The binder covers a mostly β-strand surface of an SRPBCC family protein, where hydrophobic side chains lie among charged ones and a few loop residues line the edges. It is a 125-residue nanobody, and positions are numbered sequentially along each chain, without an antibody numbering scheme.

Target sequence: MIDAVGHVEAAVSADMAWTLLGGFDNLPLWLPKIRKSILEDGGRLRRLALADGVTIIERLLSFDEQKRFYTYAYVSGPDPVEDYVGKVAVETSGPDSCIITWGSFFLPVGLSDLEATERYQGAYTSALRYVKTLLETNARKVPSQDFS

Starting nanobody: QVQLVESGGGSVQAGGSLRLSCAASGSTLEIVMMGWFRQAPGKEREGVAALMPAGGSKYYADSVKGRFTVSLDNAKNTVYLQMNSLKPEDTALYYCAAKALNFRYDRPSGSYDYWGQGTQVTVSA

Co-folded model of the target and the binder:
Amino acid sequence: MIDAVGHVEAAVSADMAWTLLGGFDNLPLWLPKIRKSILEDGGRLRRLALADGVTIIERLLSFDEQKRFYTYAYVSGPDPVEDYVGKVAVETSGPDSCIITWGSFFLPVGLSDLEATERYQGAYTSALRYVKTLLETNARKVPSQDFS
Amino acid sequence: QVQLVESGGGSVQAGGSLRLSCAASGSTLEIVMMGWFRQAPGKEREGVAALMPAGGSKYYADSVKGRFTVSLDNAKNTVYLQMNSLKPEDTALYYCAAKALNFRYDRPSGSYDYWGQGTQVTVSA
């Protein structure tokens, strides 16, 4: 079993980051490889469609709105993992700053512990760098006020 | 903060059975693994059995396979260790441990974050 964890500090409030990251169905908004997300089983499952036609199914395990985290299991898909539990979390580091964390705990399948750790930590870190850019760019832009 | 309280230890003759309990309380939503460890006098602590609450996957040390069973009561946040066909070599202080997904990078991969105080198991020949 291994841990893989990525994190980033973003110059936005924890609430702003959590609005983007905290919805179990929100992956397409912040992870470009996910084309579509559909909630099933009363919101306990997310069915993810990747741009290449691959399907991933994940199950919500726990959700804490006040502490700003959720955990999930990997149910089905192409990833070389067993007994996978992931976590997405946001914690404040000031009124206009936060720490965003995405990580997991799993048994690698067909990879060494080192290969799996580097692959998944790298993937989480890369995704979170994009999230940081997205949040900080949007925070600097005053959203167009709709006249509708 | 998670607190773990073991119970069910005691003395038994070889071939006997005991059931250990570990009640978890506090911030238990982030727990991804619960396990049993043991330490005999003069020996290093060793893993005995573990369970993942999410999928129910169970792991056993080779020395206890077929004799010990780990289980979970989710409603009570309690993990059990049923120990059958006990041997004098099973004599040890037994600890419950829990691993959470946390943001602390000062720990080895796969390490457990929370530990109970232990419960003694003594098996007489």
């Amino acid at each position: 079993m291994i841990d893989a964890v990525g994190h980033v500090e973003a110059a936005v409030s924890a609430d702003m980051a959590w609005t983007l990251l905290g919805g179990f169905d929100n992956l397409p908004l912040w992870l470009p490889k996910i084309r579509k997300s559909i909630l099933e089983d009363g919101g306990r499952l997310r069915r993810l469609a990747l741009a290449d036609g691959v399907t991933i199914i994940e199950r919500l395990l726990s959700f804490d709105e006040q502490k700003r985290f959720y955990t999930y299991a990997y149910v089905s898909g192409p990833d070389p993992v067993e007994d996978y539990v992931g976590k997405v979390a946001v914690e404040t580091s000031g009124p206009d700053s936060c720490i965003i964390t995405w990580g997991s705990f799993f048994l690698p399948v067909g990879l060494s512990d080192l290969e799996a750790t580097e692959r998944y930590q790298g993937a989480y870190t890369s995704a979170l760098r994009y999230v940081k850019t997205l949040l900080e760019t949007n925070a600097r832009k005053v959203p167009s006020q709709d006249f509708s | 903060q998670v607190q773990l309280v073991e119970s069910g230890g005691g003395s038994v003759q070889a071939g006997g059975s005991l059931r250990l309990s570990c009640a978890a309380s506090g911030s238990t939503l982030e727990i991804v693994m619960m396990g049993w460890f043991r330490q005999a006098p003069g020996k290093e602590r060793e893993g005995v059995a573990a369970l993942m609450p999410a999928g129910g996957s169970k792991y056993y040390a080779d020395s206890v396979k077929g004799r010990f069973t780990v289980s979970l009561d989710n409603a009570k946040n309690t993990v059990y260790l049923q120990m059958n066909s006990l041997k004098p070599e099973d004599t040890a202080l037994y600890y419950c441990a829990a691993k959470a997904l946390n943001f602390r990078y000062d720990r080895p991969s796969g390490s457990y974050d929370y530990w109970g105080q232990g419960t003694q198991v003594t098996v007489s020949a």

All structures and outcomes here are computed predictions about the interface, and none is measured. Each mutant carries one change to the incumbent, meaning the best design so far, and is compared with it.

The p.Leu101Met change in CDR3 does essentially nothing to predicted binding. The binder's Leu101 rests against the target's Val85, Lys87 and Phe105, and its backbone hydrogen-bonds to Lys87. Methionine keeps all of this and also reaches Gly86 and Ser104, while the binder's Leu29 loses a backbone hydrogen bond to the target's Ser62. Either flexible hydrophobic side chain seems to suit the spot, and the starting design remains the incumbent.

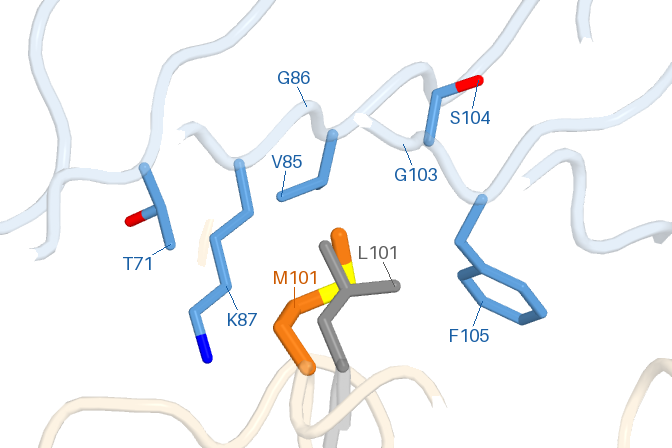
The p.Leu101Met change beside target Val85, Lys87 and Phe105, with the old side chain gray, the new one orange and the target's residues blue. Dashes in these pictures mark polar contacts in a single prediction; the description keeps to bonds found in a majority of the models.

Predicted binding after p.Leu101Pro is worse than the incumbent's. Proline keeps the backbone hydrogen bond and still touches the target's Lys87, but it exchanges Val85 and Phe105 for Thr71. Elsewhere, the binder's Glu30 loses its salt bridge to Lys87 and Leu29 leaves Ser62, although CDR3 picks up other contacts. The short, rigid ring probably cannot cover the hydrophobic patch as leucine and methionine do, so Leu101 stays.

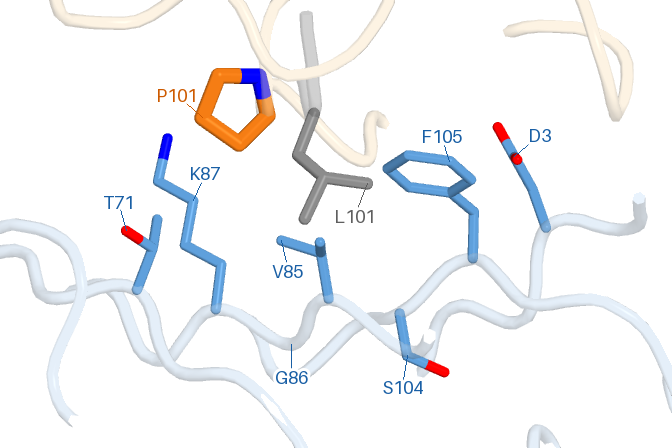
The p.Leu101Pro change, shown with target Thr71, Val85, Lys87 and Phe105.

If the binder takes p.Tyr105Arg, also in CDR3, its complex is expected to form about as readily as the incumbent's. The tyrosine leans on the target's His7, whereas arginine finds no lasting partner. Since that loss makes little difference, the contact appears to be peripheral. The change is not carried forward.

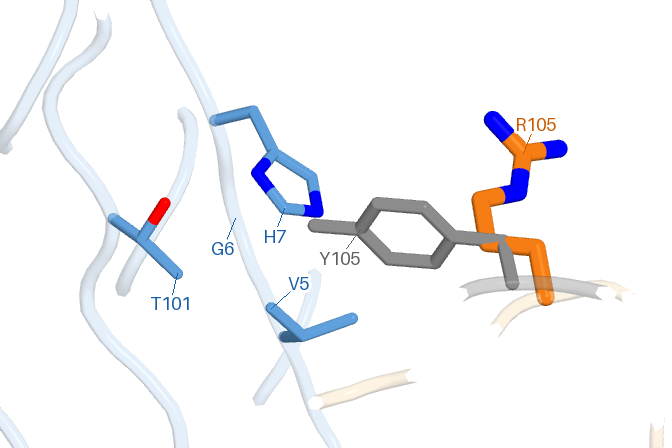
The p.Tyr105Arg change near target Val5 and His7.

The p.Gly55Gln mutant, altered in CDR2, is predicted to engage the target more strongly than the incumbent. Glycine has no side chain and makes no steady contact here. Glutamine lies against the target's Asp83 and hydrogen-bonds to the backbone of Tyr84. Its amide can pair with an exposed backbone group without bringing another negative charge next to the aspartate, which plausibly explains the gain. This mutant becomes the incumbent.

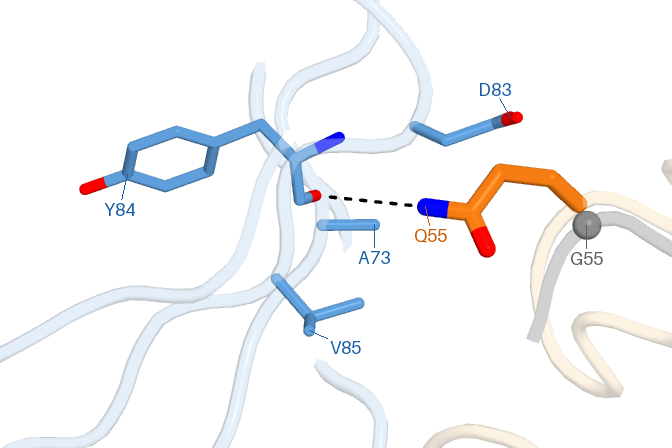
The p.Gly55Gln change, shown with target Asp83, Tyr84 and Val85.

Swap in p.Lys99Leu and the nanobody ends up a far weaker binder in the model. Lys99, in CDR3, forms a salt bridge with the target's Asp3 while also lying against its Phe105. Leucine preserves only the hydrophobic contact. The binder's Arg107 forms a replacement salt bridge to Asp3 and Ser109 gains a hydrogen bond to it, while Tyr105 loses a hydrogen bond to the target's His7. The replacements do not rescue the mutant, which suggests that a positive charge matters at this particular position. Lys99 stays.

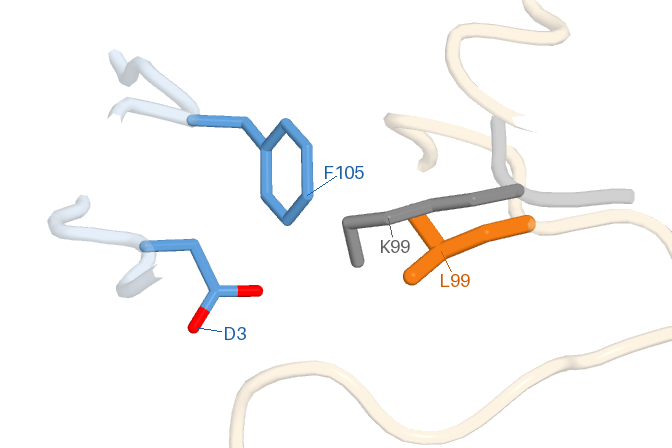
The p.Lys99Leu change beside target Asp3 and Phe105.

After p.Phe103Pro, the binder is predicted to hold on much more loosely than the incumbent does. In the incumbent, this CDR3 ring spreads across the target's Val5, Lys87, Thr101, Gly103 and Ser104. Proline keeps no steady contact with the target, and the hydrogen bond from the binder's Tyr105 to His7 goes too. A target glycine leaves room on a strand for a broad side chain to lie close. Proline probably leaves that space empty and may also bend the loop, so the change is dropped.

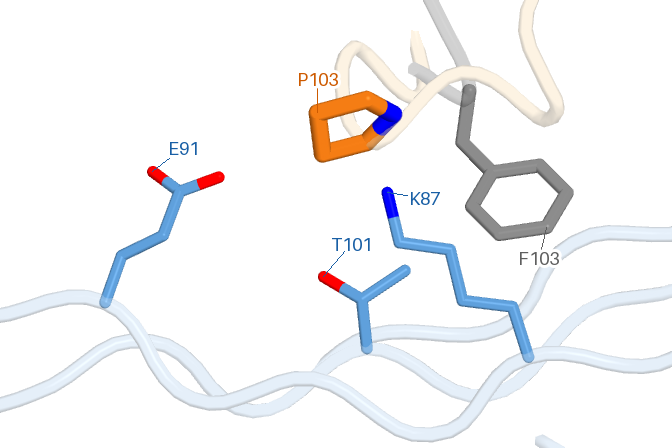
The p.Phe103Pro change, with the old binder laid onto the new pose and target Lys87, Glu91 and Thr101 drawn.

The p.Phe103Leu change reduces predicted binding relative to the incumbent. Leucine still meets the target's Val5, Lys87, Gly103 and Ser104 but misses Thr101, and the binder's Tyr105 loses touch with Val5 and His7. The penalty is smaller than proline's. Taken together, the two mutants suggest that hydrophobic coverage counts here and that a flat aromatic ring supplies it best. The binder keeps Phe103.

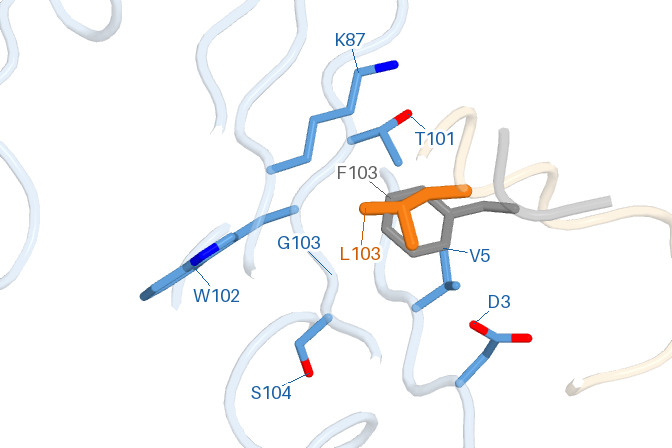
The p.Phe103Leu change among target Val5, Lys87, Thr101, Gly103 and Ser104.

Modelled binding after p.Val32Tyr, in CDR1, is far worse than the incumbent's. The valine sits against the target's Val85 and Phe105, and tyrosine retains only Phe105. The binder's Met33 also comes away from the target's Met1, and its Tyr105 from Val5 and His7. The large ring may be too much for the available space, disturbing contacts beyond its own. Val32 stays.

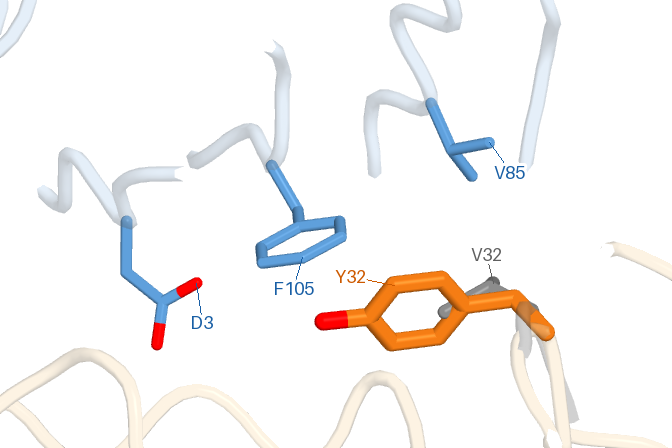
The p.Val32Tyr change, shown with target Asp3, Val85 and Phe105.

With p.Pro53Val in CDR2, the complex is expected to form more readily than the incumbent's. Neither residue makes steady contact with the target. The binder even gives up the contact between Met33 and the target's Met1, along with those of its Tyr105 with Val5 and His7, so the contacts do not explain the gain. Removing proline's backbone constraint might let the loop settle better, but that is a guess. This mutant becomes the incumbent, carrying both Gln55 and Val53.

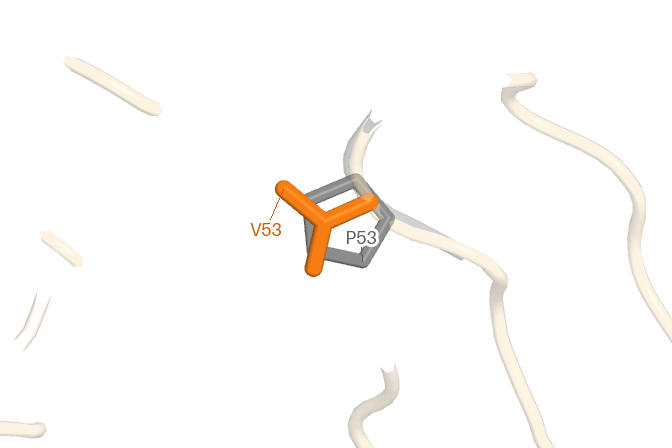
The p.Pro53Val change, with no target residue close enough to be drawn.

The p.Val32Leu mutant is predicted to engage the target much less strongly than the incumbent. Valine now touches only the target's Val85, and leucine adds Phe105. However, the binder's Leu101 loses its packing against Gly86 and Lys87, and Glu30 leaves Phe69. New contacts appear, including a salt bridge from Glu30 to the target's Lys67, but apparently do not compensate. Since leucine and tyrosine both fare so poorly, the likely explanation is a tight space that suits a small, β-branched side chain. Valine is retained.

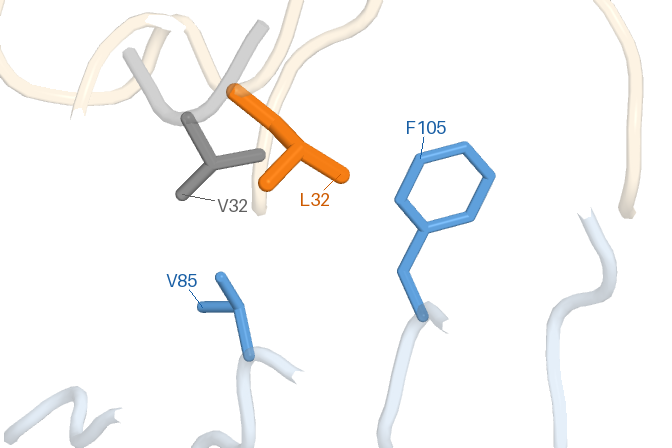
The p.Val32Leu change beside target Val85 and Phe105.

Put in p.Gln55Phe and the result is a far weaker predicted binder than the incumbent. Phenylalanine touches more of the target, lying against Ala73, Asp83, Tyr84 and Val85, and the binder's Val32 regains Phe105. But the ring cannot make glutamine's hydrogen bond to the Tyr84 backbone. It may also shield that backbone and the Asp83 carboxylate from water while offering them no polar partner, a cost that glycine would not impose. Gln55 stays.

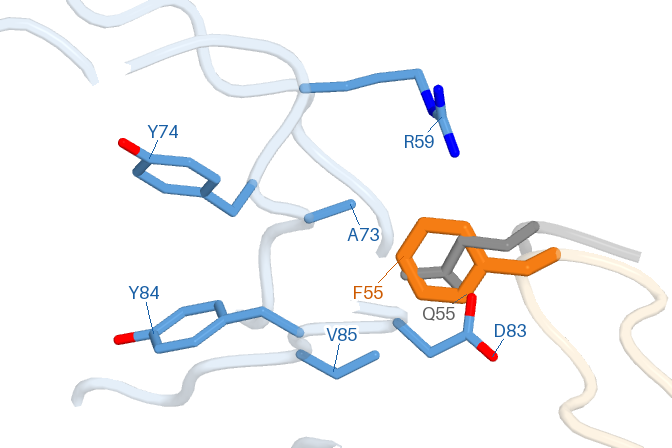
The p.Gln55Phe change, shown with target Ala73, Asp83, Tyr84 and Val85.

After p.Ser27Leu in CDR1, the binder is expected to hold on about as tightly as the incumbent does. The serine hydrogen-bonds to the target's Lys67 in the starting design, but only grazes it in the incumbent. Leucine makes no steady contact, and added packing by the binder's Leu29, Val32 and Tyr59 brings no net benefit. This looks like a tolerant position at the rim, and the incumbent is unchanged.

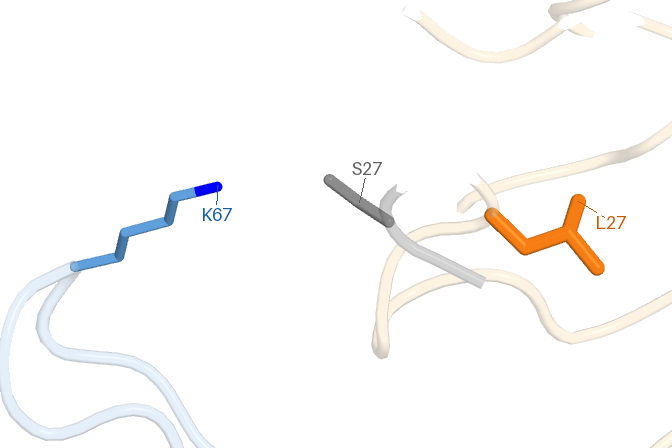
The p.Ser27Leu change near target Lys67.

The p.Met33Arg change in CDR1 improves predicted binding over the incumbent. Methionine and arginine both lie against the target's Phe105, and no new salt bridge or hydrogen bond appears, so the contacts alone do not account for the result. Arginine can interact favorably with an aromatic ring, and its charge might suit a region that includes the target's Asp3 and Asp83, but both ideas are inferences. This mutant becomes the incumbent, adding Arg33 to Val53 and Gln55.

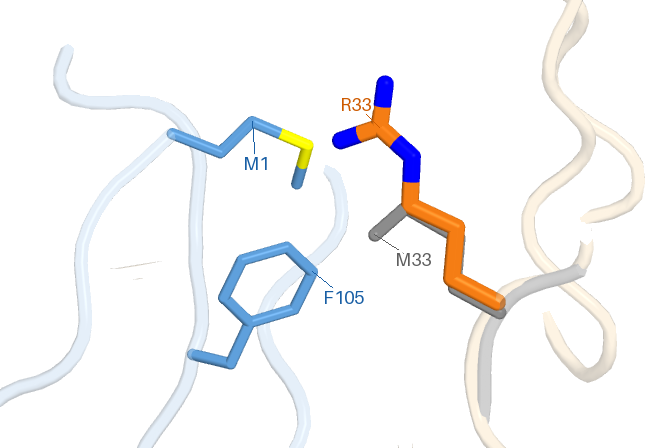
The p.Met33Arg change beside target Met1 and Phe105.

Predicted binding after p.Ser57Asn in CDR2 is on par with the incumbent's. Serine hydrogen-bonds to the target's Asp83, and asparagine keeps that bond while adding some packing against the same residue. Meanwhile, the binder's Val32 gains Phe105 and its Met52 loses Val85. Either small polar donor seems adequate for the aspartate, and Ser57 stays.

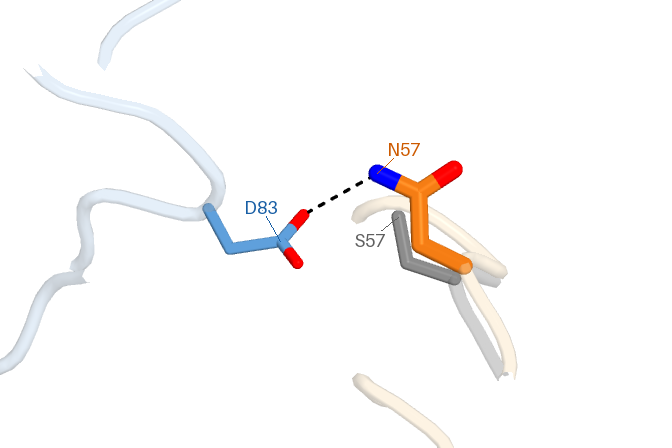
The p.Ser57Asn change next to target Asp83.

If the binder takes p.Met52Val in CDR2, its complex is expected to form less readily than the incumbent's. Methionine stretches across the target's Met1, Asp83, Val85 and Phe105, whereas valine reaches only Met1 and Asp83. The binder's Leu29, Val32 and Arg33 each gain a contact, and its Phe103 loses one with the target's Asp3. The shorter side chain probably leaves the Val85 and Phe105 patch less well covered, so Met52 stays.

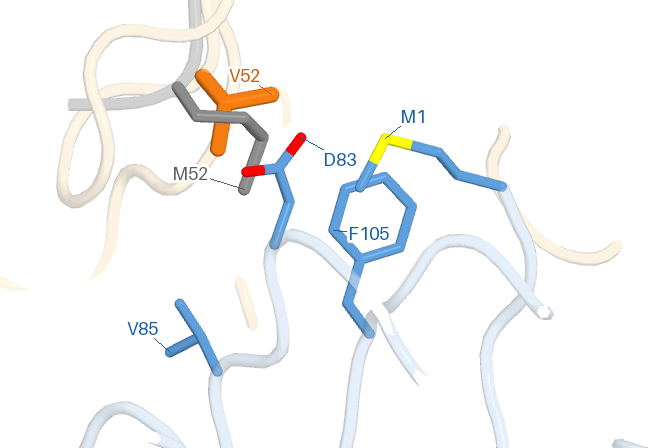
The p.Met52Val change, shown with target Met1, Asp83, Val85 and Phe105.

The best design overall therefore combines p.Gly55Gln, p.Pro53Val and p.Met33Arg. It is predicted to bind far better than the starting nanobody, and its interface is modelled with confidence.

Final nanobody: QVQLVESGGGSVQAGGSLRLSCAASGSTLEIVRMGWFRQAPGKEREGVAALMVAQGSKYYADSVKGRFTVSLDNAKNTVYLQMNSLKPEDTALYYCAAKALNFRYDRPSGSYDYWGQGTQVTVSA

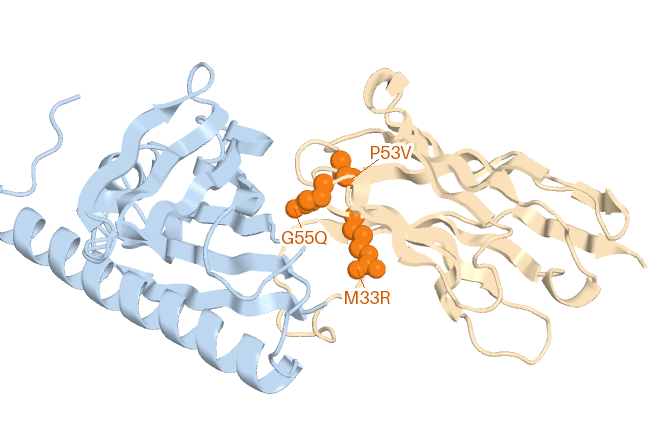
The whole final complex, with the target pale blue, the binder pale orange and the side chains that differ from the start as orange spheres.

What the predictions favor on this target is well-fitted cover for the hydrophobic patch at Val85 and Phe105, with polar partners around it. On the binder, that means a long, flexible methionine at 52, leucine or methionine at 101, and a small valine at 32. Arginine is preferred over methionine at 33, against the target's Phe105. The binder's position 103 does best with an aromatic ring lying over the target's Val5, Lys87 and Gly103.

For the polar groups, the models favor the binder's Lys99 facing the target's Asp3, Gln55 reaching the Tyr84 backbone, and serine or asparagine at 57 facing Asp83. The final design also keeps its Tyr59 bonded to Asp83 and its Glu30 paired with Lys87, though neither is tested by a change. Valine is favored over proline at binder position 53 for reasons that remain unclear, while 27 and 105 tolerate the replacements tried.

The predictions argue against extra bulk at binder position 32, a shorter side chain at 52, an aromatic ring at 55, loss of the charge at 99, and proline at 101 or 103. They also caution against choosing a side chain simply because it touches more of the target, since fit and polar pairing appear to matter more.